The starting design is a 63-residue minibinder with four strands and a long C-terminal tail, set against a putative acetyltransferase from Actinomycetes. All structures and outcomes here are computed predictions, untested by experiment.

Target: MLSGMWTLAAISPDSPQALELIRRHRAYSAAHSVDPADDHVLDVTALMEPTVAFFALRDDDILVAIGALKQLSTTHVELKSMHTRAELRGQGIGRVLVEALLDEARRRGFERVSLETGAQEGFSAARRLYVRAGFVESPPFADYVASPNSVYYSREL

Starting design: MKRAIRIVYEDDDSTYIKEYFQDEDDPNIWDVFVARYDKNGNLLEYEEGEFEVDDGDFVEAYR

Structure prediction before any mutation:
């Protein structure tokens, strides 16, 4: 028997499991950021704003990964807060999560997805993941400004 | 061990299902199946694909 069918669901970020994964995501970013001013990770309050849709991949009641779509305009959305449960990393779950959120953004009528990630070695795997998922490097978007610690990506949907 | 992820979308005219399965022979490959059905359950579209897993260990480096 296959392990359970996982589903992507929009959820509130304030459940115990979601809070834990958000905390792990923030801790990783903080540990690998050179300058705190360039650490743009959202806290729970920001994730609860109306323009943010927070998602989890679920195996029954277990959250195995999280991600968020932050609306920038009627046609443009930012990918945020991507994190997989540690024991499942390196198995393609992050790529599947990216693809699922791109499908969700497309279903919601967005035409472009953008993201920011770190330029440091601790973010090199994320940069490779995004390039393999069809993103290309872009100028800063929205309220972001250029920084030697940040890389910006974009793709059409 | 096999893993499956299923995404279901419904609109006024159809149901769209996308399924990702870790390949039985190569754990670095994920097979992708996309199907769209009308409201009566008749298959309208079906596609298959695959992608290779990124060797990176972390997805959490997103900011």
């Amino acid at each position: 028997m296959l392990s359970g069918m996982w589903t992507l669901a929009a959820i509130s970020p304030d459940s115990p499991q979601a809070l834990e994964l958000i905390r792990r995501h923030r801790a990783y970013s903080a540990a690998h950021s050179v300058d705190p001013a360039d650490d743009h990770v959202l806290d729970v309050t920001a994730l609860m704003e109306p323009t943010v849709a927070f998602f989890a991949l679920r195996d029954d009641d277990i959250l195995v990964a999280i991600g968020a779509l932050k609306q920038l305009s009627t046609t443009h959305v930012e990918l945020k807060s991507m994190h997989t449960r540690a024991e499942l990393r390196g198995q393609g779950i992050g790529r599947v999560l990216v693809e699922a959120l791109l499908d969700e953004a497309r279903r919601r009528g967005f035409e472009r997805v953008s993201l920011e990630t770190g330029a440091q070695e601790g973010f090199s795997a994320a940069r490779r993941l995004y390039v393999r998922a069809g993103f290309v490097e872009s100028p800063p978007f929205a309220d972001y400004v250029a920084s030697p610690n940040s890389v910006y990506y974009s793709r059409e949907l | 061990m096999k893993r499956a992820i299923r995404i279901v979308y419904e609109d006024d005219d159809s149901t769209y299902i996308k399924e990702y399965f870790q390949d039985e022979d190569d754990p670095n490959i994920w097979d992708v199946f996309v199907a769209r059905y009308d409201k009566n359950g008749n298959l309208l579209e079906y596609e298959e694909g695959e992608f290779e897993v990124d060797d990176g260990d972390f997805v959490e480096a997103y900011r």

The binder's first strand pairs with a target strand, with binder Ala4 and Arg6 making backbone hydrogen bonds to target Trp6. The sheet covers a target helix: binder Ile5, Tyr20 and Phe51 gather around target Val96, and binder Lys18 forms a salt bridge with target Asp103. The tail runs past target Tyr28 and Phe123 and ends with binder Arg63 paired to target Glu116. Each variant is made from the working design, the best so far.

We begin with M1P and R3K. Binder Met1 has no lasting contact, while Arg3 lies against target Trp6 and hydrogen-bonds to Gln91. Next to the working design, this variant is predicted to bind about equally well. The lysine keeps the hydrogen bond but leaves the tryptophan, suggesting that this packing is dispensable.

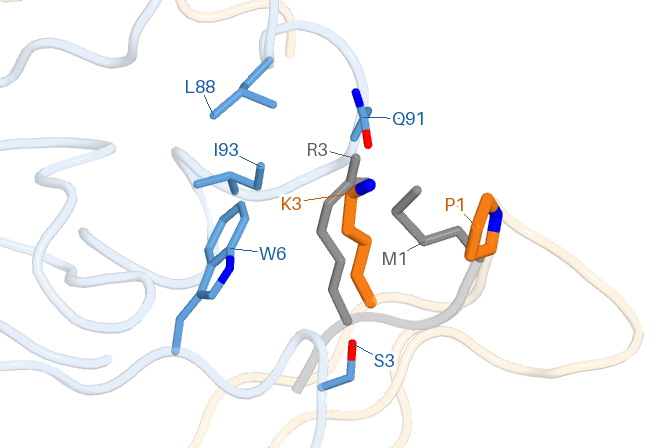
R3K and M1P with target Trp6, Gln91 and Ile93, showing old side chains in gray, new ones in orange and target residues in blue. Throughout, dashed lines are the polar contacts of just the one model drawn; the discussion ignores those that don't recur across predictions.

K2G and I5L change binder Lys2, which has no steady partner, and Ile5, which touches target Trp6 and Val96. They leave an about equally good binder in the prediction. Leucine also reaches target Thr7 and Leu57, but binder Tyr20 loses target Val96, so gains and losses may cancel.

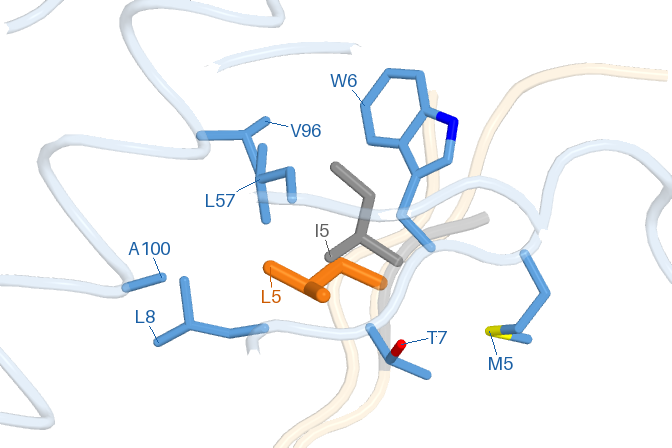
I5L among target Trp6, Thr7, Leu57 and Val96.

W30Q replaces a tryptophan bonded to the backbone of target Gln91, and R63K replaces the arginine that engages target Asp38, Glu116 and Asn149. Here the pair keeps predicted binding roughly steady. Both new side chains only graze the target, so the original polar contacts apparently contribute little.

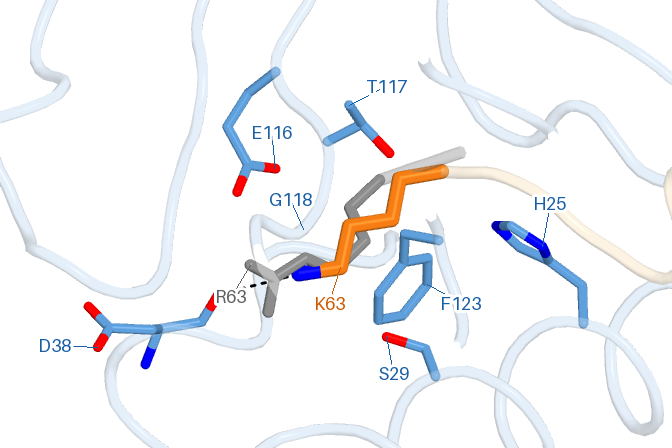
R63K near target His25, Asp38 and Glu116.

R3K returns with N28R, altering the arginine beside target Trp6 and Gln91 and a loop asparagine with no regular contact. The binder bearing both is expected to perform like the working design. This time the lysine keeps target Trp6 and loses Gln91, while binder Arg28 finds no partner. Neither contact at position 3 seems essential.

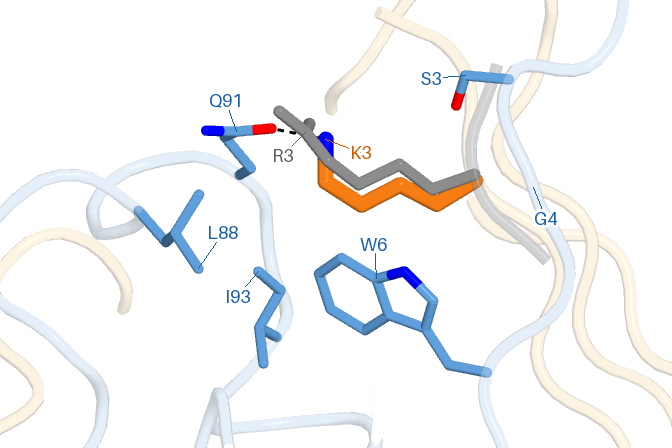
R3K beside target Trp6, Leu88 and Gln91.

Y20D and A61F change the tyrosine over target Val96 and the alanine against target Tyr28 and Phe123. Judged against the working design, the variant's modelled hold is looser. No reliable pose emerges, so there are no contacts to read. A carboxylate may suit the valine patch poorly, or the phenyl ring may crowd the tail.

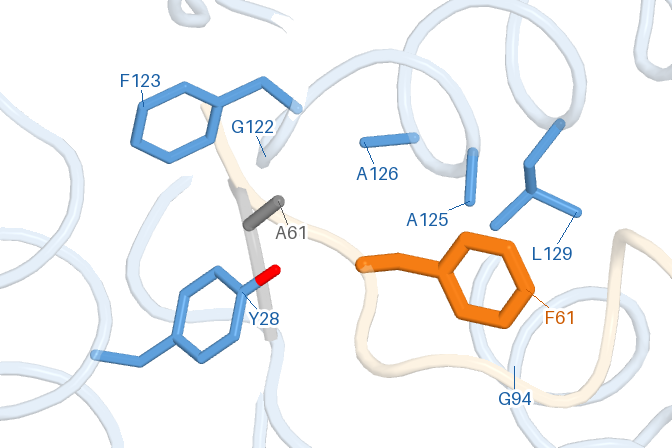
A61F laid onto the earlier design's pose, with target Tyr28, Phe123 and Leu129.

A4M and Y20L alter the alanine beside target Met5 and Trp6 and, again, the tyrosine on target Val96. If both are introduced, the forecast is impaired binding. This binder cannot be placed with confidence either. Hydrophobicity alone may be insufficient at position 20, though the methionine could equally be disturbing the strand pairing.

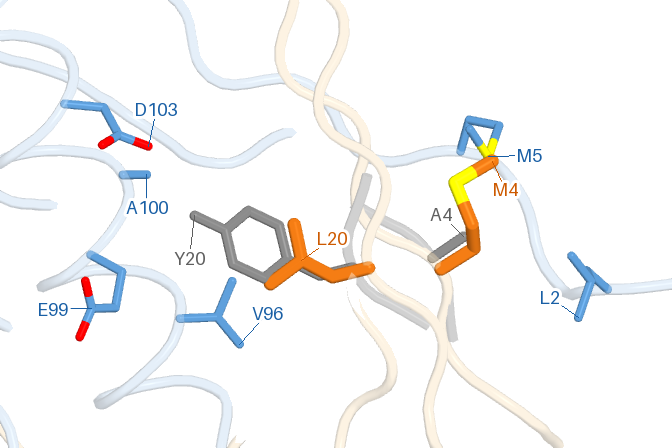
A4M and Y20L laid onto the earlier design's pose, with target Met5 and Val96.

Y9V and Y62K remove two tyrosines, the first resting on target Asp103 and Arg107, the second on target Met82 and Tyr130 with a backbone bond to His25. Next to the working design, the variant is computed to bind about as well. Valine retains target Arg107, and lysine occupies a different site by target Asp38, Glu116 and Asn149. That acidic neighborhood should suit it, but the new contacts bring no net gain.

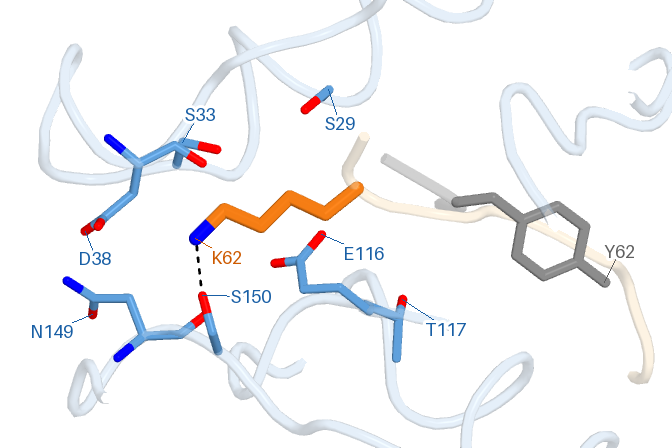
Y62K with target Asp38, Glu116 and Asn149, the old binder laid onto the new pose.

Q22H changes a glutamine that just brushes target Gln91, and V59T a valine lying against target Gly94 and Leu129. Together they leave a binder of much the same predicted strength. Histidine remains peripheral, and threonine sits against target Ala125 instead. Binder Tyr62 gains a backbone bond to target Met82, so the tail may compensate by shifting.

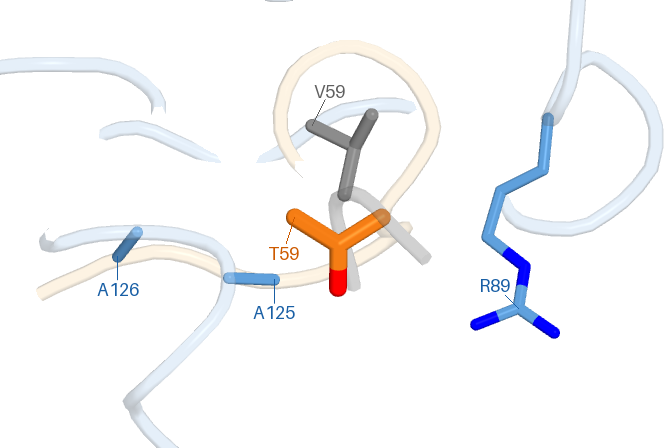
V59T with target Arg89, Ala125 and Ala126, the old binder laid onto the new pose.

I5A trims the isoleucine on target Trp6 and Val96, while R63K revisits the arginine paired with target Glu116. Here the mutations hold computed binding about level. Alanine still touches target Trp6, which binder Trp30 now also contacts, and lysine preserves the salt bridge. The binder's tryptophan may make up for some of the lost bulk.

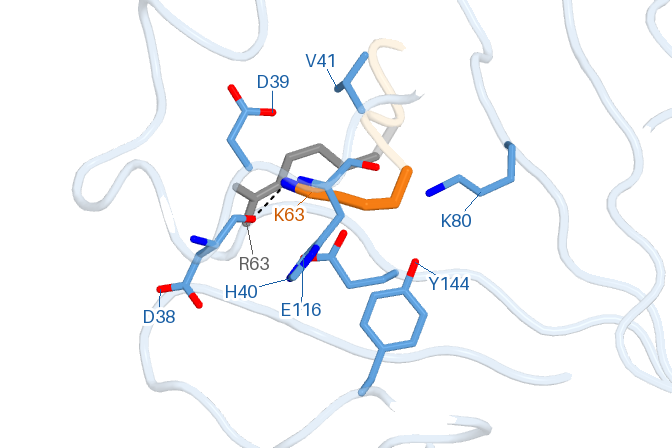
R63K among target Asp38, Asp39, Lys80 and Glu116.

M1P is next combined with F51M, changing the unengaged first residue and the phenylalanine on target Arg95 and Val96. The binder bearing them is predicted to outperform the working design, and both are carried forward. Methionine keeps those partners and adds target Glu99, while binder Phe21 picks up target Met5. A flexible side chain may follow the helix surface better than a ring. Since the proline makes no steady contact and appeared in a neutral variant earlier, F51M is the likelier cause, though it is not tested alone.

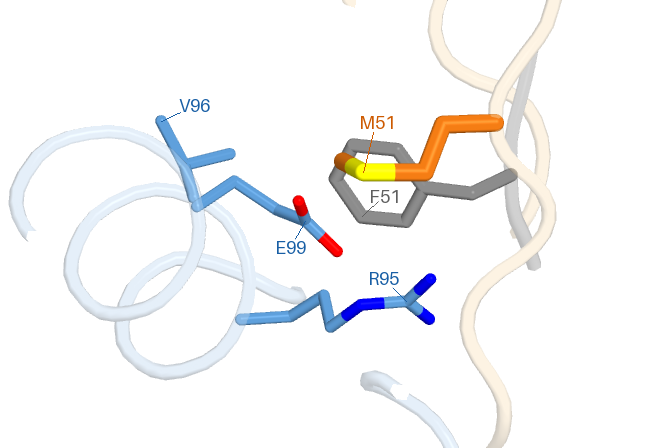
F51M against target Arg95, Val96 and Glu99.

K18F and Y20N change two neighbors on the second strand, the lysine paired with target Asp103 and the tyrosine over target Val96. Judged against the new working design, the predicted hold is far looser. The pose is again unresolved, as with both earlier substitutions of binder Tyr20. Giving up the ring and the salt bridge together may unseat the sheet from the helix.

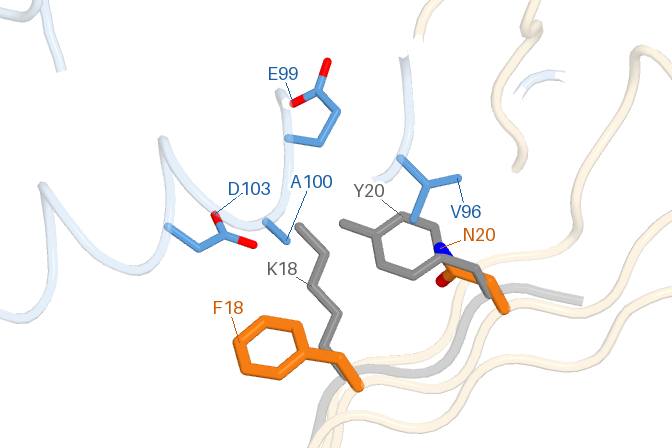
K18F and Y20N laid onto the earlier design's pose, with target Val96, Glu99 and Asp103.

D54N and F58V act on the tail, where binder Asp54 now forms a salt bridge with target Arg132 and binder Phe58 rests on target Ala125. If both are introduced, little change in binding is expected. The replacements merely skim the target, suggesting that neither original contact bears much load in this pose.

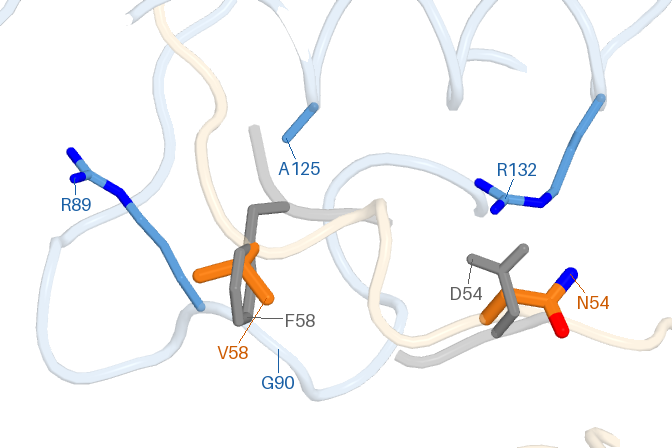
D54N and F58V near target Arg89, Ala125 and Arg132.

R3M and F58T replace the arginine at target Trp6 and Gln91 and the phenylalanine on target Ala125. Next to the working design, the variant is modelled to bind about equally well. Methionine lies along target Trp6, Gln91 and Ile93, and threonine meets target Gly90. Binder Met51 loses target Glu99, perhaps offsetting any gain.

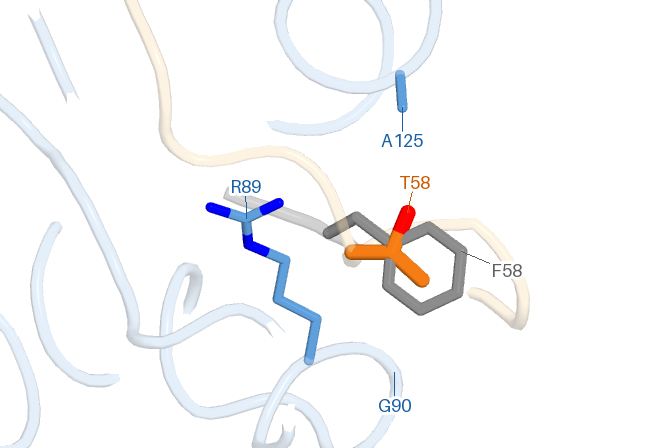
F58T beside target Arg89, Gly90 and Ala125.

Y9R changes the tyrosine spanning target Ala100, Asp103, Glu104 and Arg107, and F58K the ring on target Ala125. They leave a binder of similar predicted affinity. Lysine rests against target Arg89. The new arginine pairs with target Glu104 but also sits close to target Arg107, so attraction and repulsion may balance.

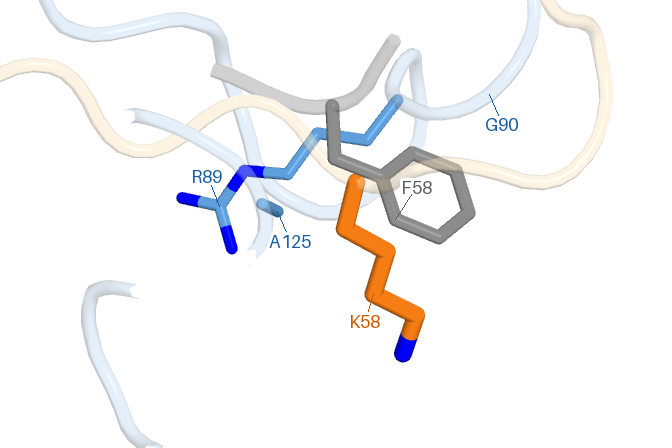
F58K with target Arg89, Gly90 and Ala125.

A61S and Y62K alter the alanine on target Phe123 and the tyrosine on target Met82. Here the pair raises predicted binding, and both join the working design. Serine hydrogen-bonds to the backbone of target Ser81 and Met82, while lysine forms a salt bridge with target Glu116 and hydrogen bonds to Asn149 and Ser150. Binder Phe58 now reaches target Tyr28. Y62K gave no gain alongside Y9V, so the serine may help by anchoring the tail beside it.

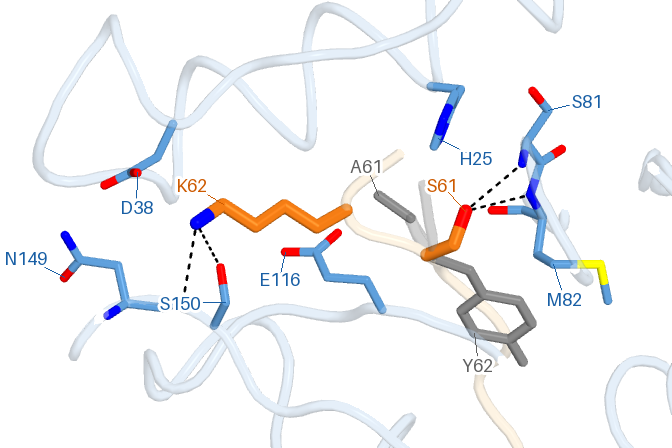
A61S and Y62K with target Ser81, Met82, Glu116 and Ser150, the old binder laid onto the new pose.

W30F and V59A shrink the tryptophan over target Gly92 and Val96 and the valine among target Met82, Thr84, Gly94 and Tyr130. The binder bearing them is computed to outperform the working design and takes its place. Phenylalanine keeps target Gly92, and alanine keeps target Met82 and Gly94. The contacts alone do not explain the gain, though smaller side chains may relieve crowding.

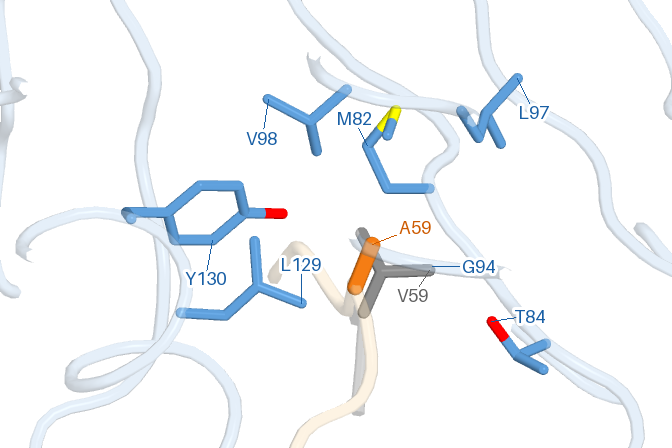
V59A among target Met82, Thr84, Gly94 and Tyr130.

M51F reverts the methionine on target Arg95, Val96 and Glu99, while F58W enlarges the ring between target Tyr28, Arg89 and Ala125. Judged against the working design, the modelled hold is much looser. Binder Phe51 retains only target Arg95, and the tryptophan loses target Tyr28. Either loss could contribute.

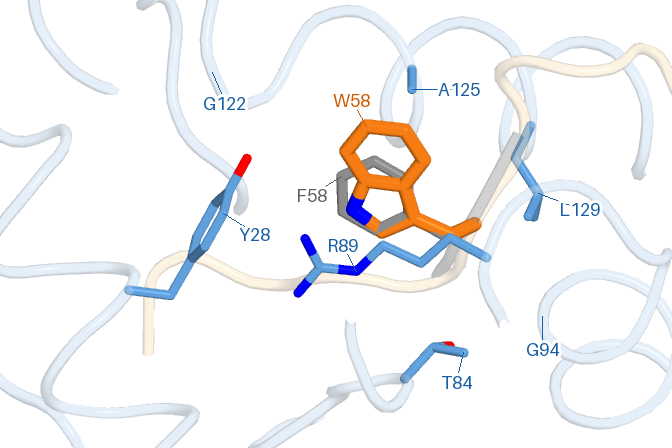
F58W among target Tyr28, Arg89 and Ala125.

K18L accompanies F58W next, changing the lysine bridged to target Asp103 along with that same ring. If both are introduced, the prediction is severely impaired binding. Leucine hardly reaches the aspartate, and tryptophan again misses target Tyr28. Binder Asp57 also loses its backbone bond to target Gly90, so both sheet and tail may suffer.

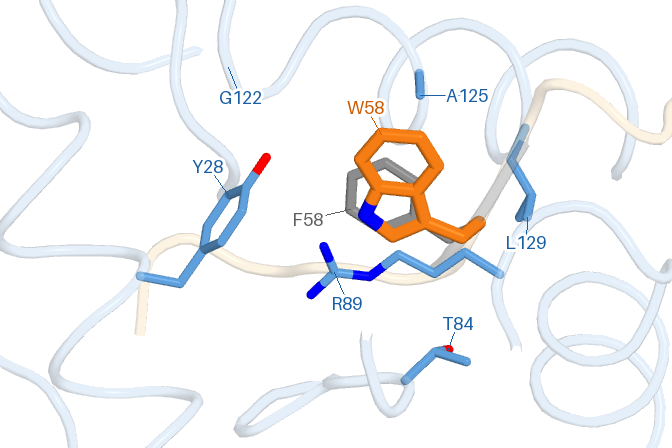
F58W with target Tyr28, Thr84, Arg89 and Ala125.

V34R and F58W change a third-strand valine with no lasting target contact and the phenylalanine beside target Tyr28. Next to the working design, this variant is predicted to bind far worse. Arginine finds no partner, tryptophan keeps only target Arg89 and Ala125, and binder Ala4 loses its pairing with target Trp6. The arginine may disturb the sheet, but F58W is common to three large losses, suggesting that an indole fits this site poorly.

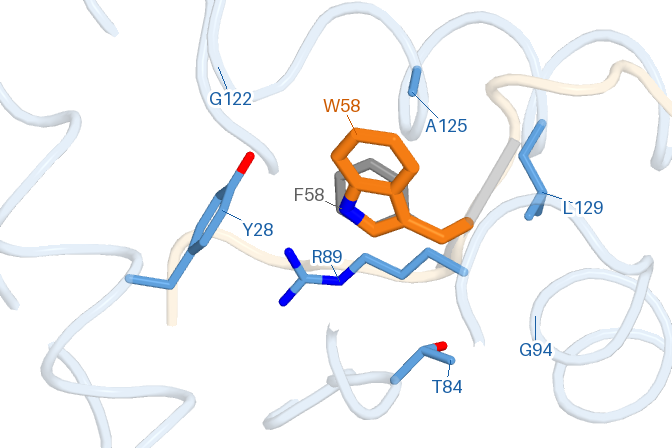
F58W near target Tyr28, Arg89, Ala125 and Leu129.

The best design overall carries M1P, W30F, F51M, V59A, A61S and Y62K. It is predicted to bind far better than the start, with moderate confidence in the modelled interface.

Final design: PKRAIRIVYEDDDSTYIKEYFQDEDDPNIFDVFVARYDKNGNLLEYEEGEMEVDDGDFAESKR

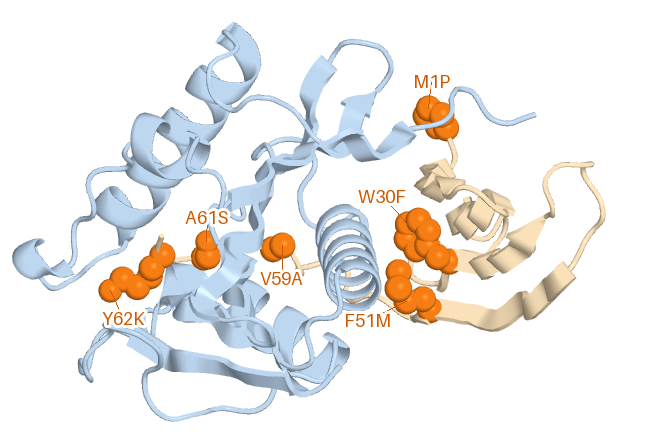
The final complex, with the target pale blue, the binder pale orange and the side chains that differ from the start as orange spheres.

The predictions favor a binder that pairs its first strand with target Trp6 through positions 4 and 6 and covers the neighboring helix with its sheet. There they prefer binder Tyr20 over target Val96, binder Lys18 opposite target Asp103, and a flexible methionine at 51 along target Arg95, Val96 and Glu99. In the tail they favor phenylalanine at 58 against target Tyr28, serine at 61 bonded to the backbone of target Ser81 and Met82, and lysine at 62 between target Asp38 and Glu116. A small alanine at 59 does well together with phenylalanine at 30, while binder positions 3, 5, 9 and 63 tolerate the changes tried. The predictions argue against replacing Tyr20, making position 18 hydrophobic or putting tryptophan at 58, although each of these lessons rests on paired mutations.